# Substitutions in a minibinder against an SRPBCC domain-containing protein

The target is an SRPBCC domain-containing protein from Actinomycetes.

Target sequence: MPARTADDIVREIDIDASPETVFEFFVDAEKLTRWLAVEATLDPHPGGACIQVHEGPDRGQGPYHMHGTFVEVDPPTRVVFTWGFTNEEIGVPPGSSVVEVTLLPVGSGTRVRLVHRDLPADAVDGHSRGWTTMLDRLTRAVTAAGT

Starting binder sequence: MSAREDRELRIFLVELELYEGSVRQYAPRARRDFSGMPPGERRRLRAYIAGYARYVRRLLPKAEAALRRHPDDPTLQAYYRFYREVYEILARLA

Folding the sequences together gives this model.
């Protein structure tokens, strides 16, 4: 397997929920809108559409239109989709980068490992900060569903 | 036609509609807005346009296959024609 470059974004978090529960927050449009997007149209099969609408980090920014495709959908442990925006100012063309999510069982919970690769260098720092924020939202959204 | 094929077609049509809105705004601006741009910014924009063109190119076979299955669908006819023409514009700008 080819090694990831030094510019890859890598994040790991632990969530107190099963891999099956966490997986649904990446492939179910309603659940995805609880943490990552304000709207989503998802066809979670290899080659299927992965379309999301995002708000910007500050009020009044956006909407940003994320357009990609699913590459792998292997419940409950792995989902891979391509990523990019039709908004030129973000500088990441639709489908031009790859988000890989692996869900590892850890006790009764899940370790989420997220890798975002093939981003243009200018986009890495902004996306890295964004993923830190979004993964915190994922943890809260998943935990709230379990209560 | 199966229920799965109908679902896949509906999702594909949503995908095409979202790209159409974005591409219609972008292509005329790209032709006019490059003049006077600093070379570093122009280079980054051309790389972005090239990546966008590659993504649109991947959609064309899906649109063509859908149009063959539904040859009298005016929405698919319009989308296929639009994306083919815009792909050629984006590819020239890259």

All structures and binding effects described here are predicted by computation, and none has been measured.

## Step 1

What happens when Ser22, in the binder's first helix, changes to Asn?

Result: The substitution is predicted to be tolerated, with no real gain or loss. Both small polar side chains rest against target Thr86 and hydrogen-bond to it. The starting design remains the baseline, the best design so far.

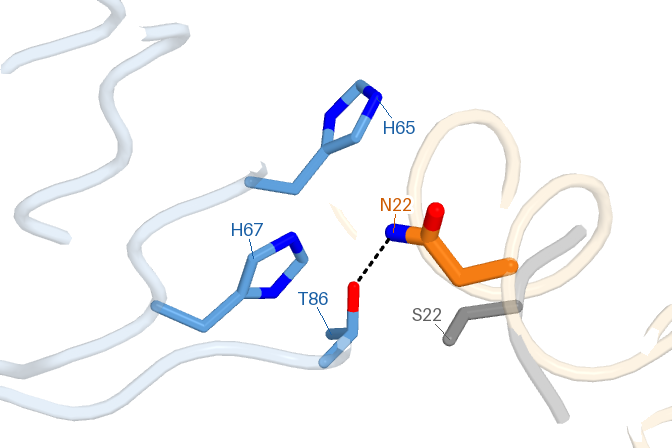
Ser22 to Asn near target His65, His67 and Thr86, with the old side chain gray, the new one orange and target residues blue. Each close-up shows one of several predicted models, with close polar atoms joined by dashes; the description keeps to bonds found in a majority of the models.

## Step 2

How does Ala47 to Lys, in the binder's second helix, fare?

Result: This variant is predicted to bind more weakly and is dropped. Ala47 only grazes target Pro93. The lysine variant cannot be placed reliably, so its contacts offer no explanation.

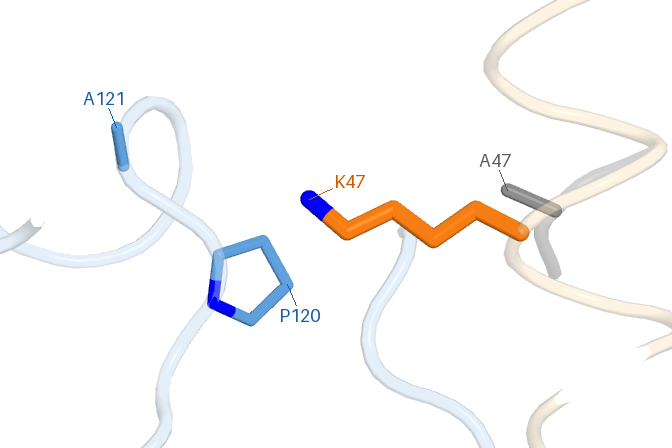
Ala47 to Lys, shown with target Pro120 and Ala121.

## Step 3

What does reversing a charge in the first helix, Glu8 to Arg, do?

Result: The design is predicted to bind much more tightly and becomes the baseline. Glu8 sits near target Asp43, another negative charge, whereas Arg8 lies against target His45 and hydrogen-bonds to it. Relief of repulsion and the new contact probably both help, though contacts along the second helix also shift.

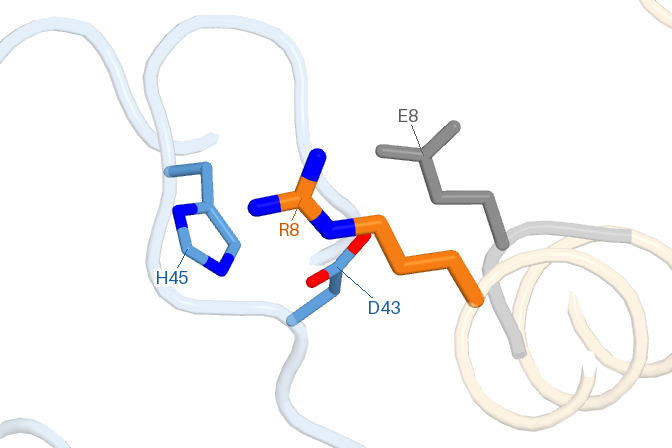
Glu8 to Arg beside target Asp43 and His45.

## Step 4

What if Val14 to Ile and Glu15 to Gln, in the first helix, join Arg58 to Gln in the second?

Result: The combination is computed to be unfavorable, and the baseline stands. Ile14 meets target Thr41 more fully than valine does, Gln15 keeps glutamate's contacts with target Ala49 and Ile51, and position 58 loses a faint contact with target Thr69. These modest changes do not single out a cause.

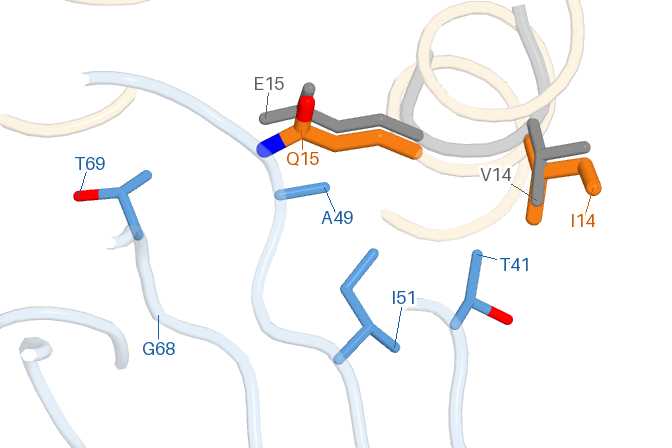
Glu15 to Gln and Val14 to Ile, with target Thr41, Ala49 and Ile51.

## Step 5

How do Glu15 to Gln, Ser22 to Glu and Ala30 to Trp act together in the first helix?

Result: They are predicted to be damaging and are not kept. Glu22 reaches target His65 and hydrogen-bonds to target Thr86, while Trp30 adds a hydrogen bond to target Glu88. However, binder Tyr26 loses its own bond to Glu88, and position 15 loses contact with target Ala49. New contacts can come at the expense of existing ones.

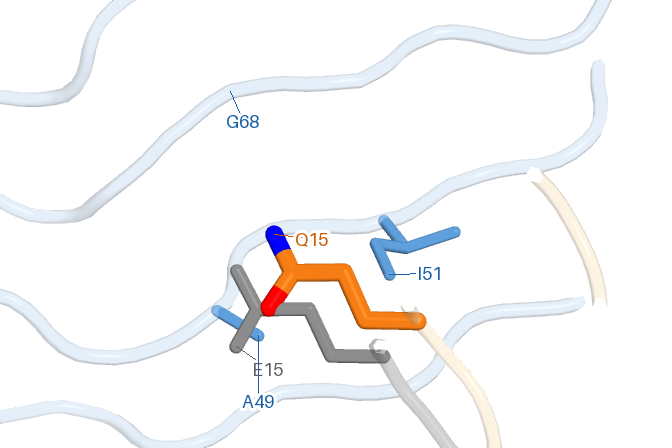
Glu15 to Gln, with target Ala49, Ile51 and Gly68.

## Step 6

What follows from Arg7 to Gln, Arg8 to Gln and Arg29 to Thr, all in the first helix?

Result: This design is predicted to bind far more weakly, so the arginines stay. Position 8 loses its hydrogen bond to target His45, position 29 its salt bridge to target Glu88, and position 7 a marginal contact with target Leu42. Removing positive charge near acidic target residues is a plausible cause, but no single substitution is isolated.

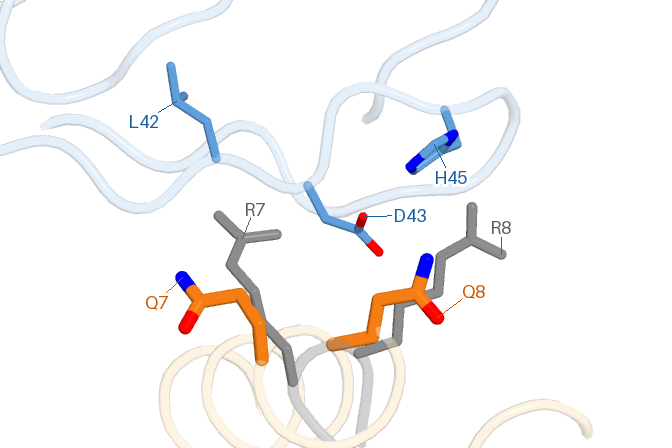
Arg8 to Gln and Arg7 to Gln near target Leu42, Asp43 and His45.

## Step 7

What is the effect of Tyr26 to Asn in the first helix?

Result: It is computed to be strongly unfavorable, and Tyr26 is retained. Tyrosine lies against target Glu88 and hydrogen-bonds to it. Asparagine hardly reaches that residue, which suggests that this position needs length as well as a polar group.

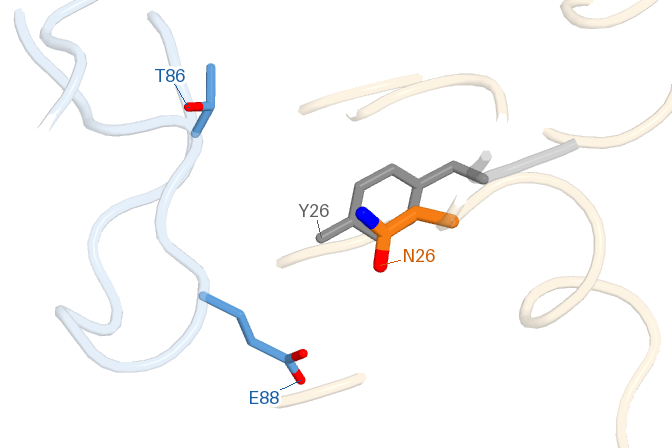
Tyr26 to Asn, with target Thr86 and Glu88.

## Step 8

How does Glu15 to Gln behave on its own?

Result: It is predicted to be highly damaging, leaving the baseline unchanged. Glu15 rests on target Ala49 and Ile51. The glutamine variant has no dependable modelled placement, so the large cost of this small change is unexplained.

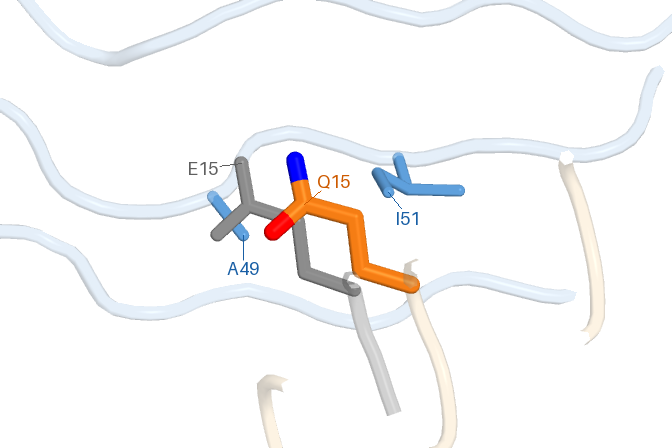
Glu15 to Gln beside target Ala49 and Ile51.

## Step 9

What about Glu15 to Gln with Tyr19 to Leu and Gln25 to Lys, all in the first helix?

Result: The design is predicted to bind far more tightly, and all three substitutions enter the baseline. Gln15 still meets target Ala49 and Ile51, Leu19 replaces tyrosine against target His67, and position 25 has no lasting target contact before or after. Among other shifts, binder Arg44 gains a salt bridge to target Asp122, and binder Leu45 settles against target Glu88.

Since Gln15 alone is computed to be strongly unfavorable, its effect appears to depend on Leu19, Lys25 or both. Their contributions cannot be separated.

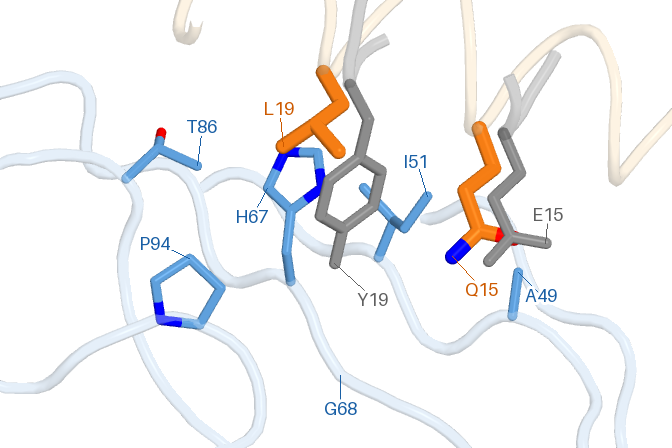
Glu15 to Gln and Tyr19 to Leu, with target Ala49, Ile51, His67 and Thr86.

## Step 10

What does Ser22 to Glu do by itself on this baseline?

Result: It is predicted to be advantageous and is carried forward. Serine contacts only target Thr86, while glutamate lies along both Thr86 and target His65 and hydrogen-bonds to each. Its reach probably lets it bridge a gap that serine and asparagine do not. Its presence in the rejected set of step 5 shows why a group's outcome cannot be assigned to each member.

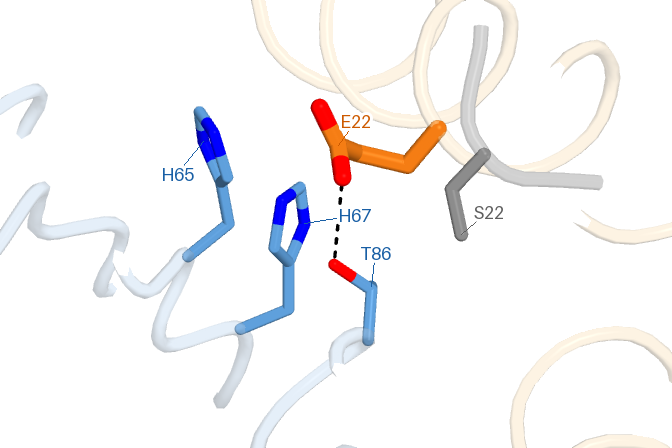
Ser22 to Glu near target His65, His67 and Thr86.

## Step 11

How does the binder respond to Leu19 to Asp?

Result: The substitution is computed to be very unfavorable and is discarded. Aspartate trades leucine's nonpolar contact with target His67 for a hydrogen bond. Binder Glu22 loses its bond to target His65, and binder Tyr26 and Arg32 lose their polar links to target Glu88. A negative charge may be costly when partly shielded from water and a helical turn from Glu22.

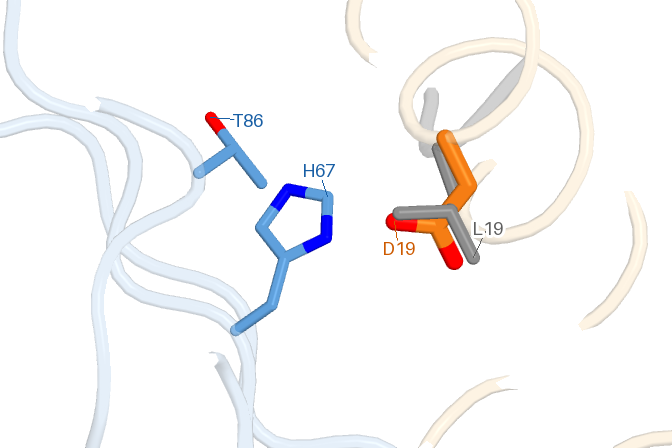
Leu19 to Asp, with target His67 and Thr86.

## Step 12

What comes of Ile11 to Glu in the first helix?

Result: The variant is predicted to bind much more weakly, so Ile11 stays. Isoleucine sits against target Asp43, and a glutamate there would probably be repelled. The variant's position on the target is too uncertain to confirm this.

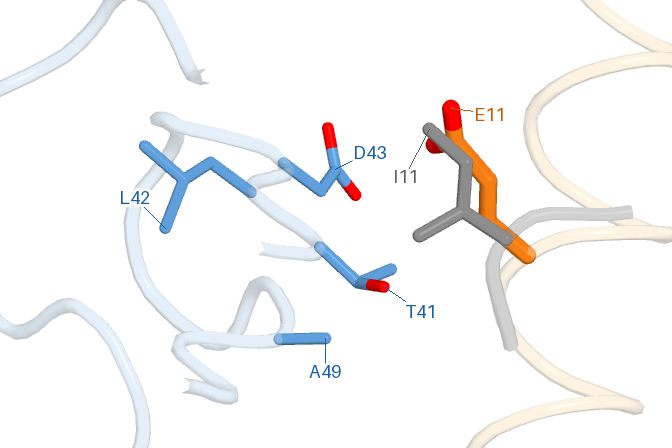
Ile11 to Glu, with target Thr41, Leu42, Asp43 and Ala49.

## Step 13

What if Leu19 to Phe and Glu22 to Gln accompany Tyr52 to Val in the second helix?

Result: The set is predicted to be damaging, and the baseline holds. Phe19 keeps contact with target His67 and extends to target Thr86 and Pro94. Gln22 still hydrogen-bonds to Thr86 but no longer to target His65. Where Tyr52 covers Thr86 and Pro94, valine only skims target Pro93 and Pro94. Binder Arg44 also loses its salt bridge to target Asp122. The losses seem to outweigh the wider reach of Phe19.

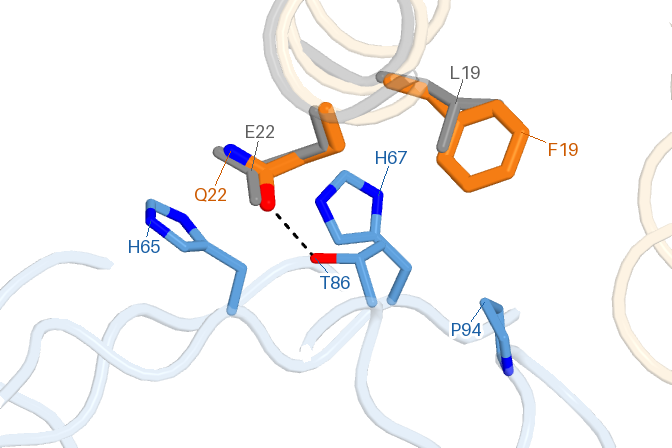
Glu22 to Gln and Leu19 to Phe, with target His65, His67, Thr86 and Pro94.

## Step 14

How does exchanging rings, Tyr52 to His, turn out?

Result: It is computed to be strongly unfavorable and is not adopted. Histidine keeps the contact with target Pro94 but not with target Thr86. At target Glu88, binder Tyr26 loses its hydrogen bond and binder Leu45 its contact. The larger tyrosine may help seat both helices.

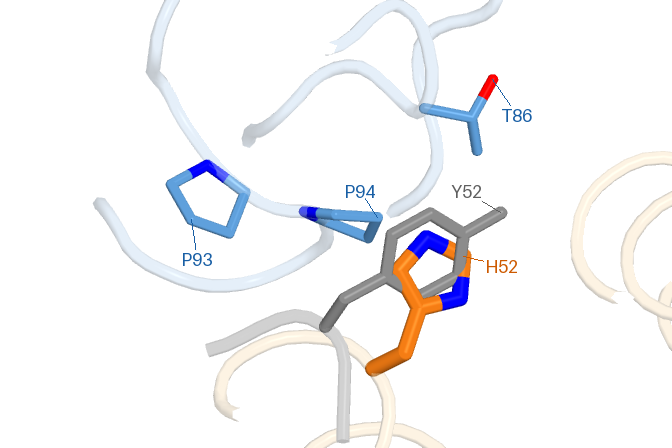
Tyr52 to His near target Thr86, Pro93 and Pro94.

## Step 15

What happens with Arg8 to Leu?

Result: The design is predicted to bind far more weakly, and Arg8 is kept. In this baseline, arginine lies against target Asp43 and His45 and forms a salt bridge with Asp43. No trustworthy arrangement emerges for the variant, but leucine's inability to pair with that charge is a likely reason.

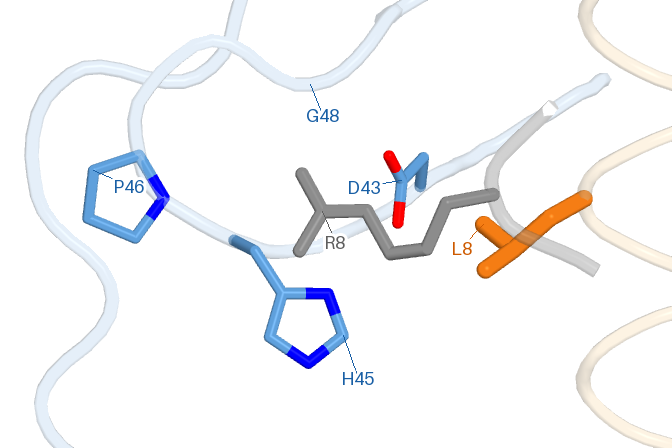
Arg8 to Leu, with target Asp43, His45, Pro46 and Gly48.

## Which design is best overall?

The design from step 10 is the best, and it is predicted to bind much more tightly than the start. It carries Glu8 to Arg, Glu15 to Gln, Tyr19 to Leu, Ser22 to Glu and Gln25 to Lys.

Final binder sequence: MSAREDRRLRIFLVQLELLEGEVRKYAPRARRDFSGMPPGERRRLRAYIAGYARYVRRLLPKAEAALRRHPDDPTLQAYYRFYREVYEILARLA

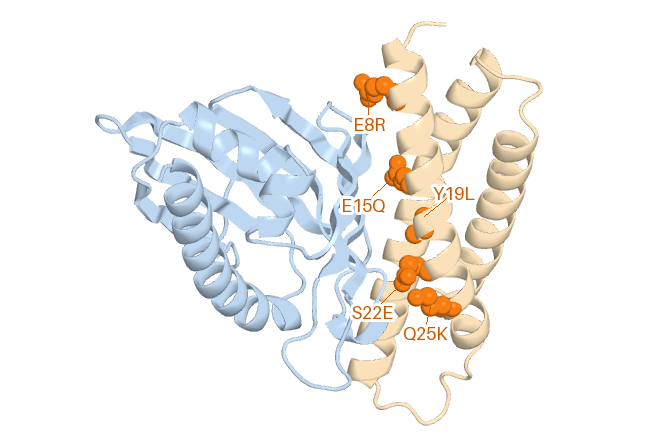
The final complex, with the target pale blue, the binder pale orange and side chains that differ from the start as orange spheres.

## What does this target want from a binder?

Near target Asp43 and His45, the predictions favor arginine at binder position 8 and nonpolar isoleucine at 11. Against target His67 they favor leucine at 19, accompanied by Gln15 over target Ala49 and Ile51 and by Lys25, a trio whose benefit appears only as a set. At 22 they favor glutamate, which bridges target His65 and Thr86.

Along the target stretch from Phe85 to Gly95, the predictions favor tyrosines at binder positions 26 and 52. Binder Tyr48 and Tyr55 also line this surface, while binder Arg32 and Arg44 pair with target Glu88 and Asp122, respectively, though no step tests these four.

The predictions argue against acidic side chains at binder positions 8, 11 and 19, leucine at 8, lysine at 47, smaller replacements for Tyr26 or Tyr52, and Gln15 introduced alone.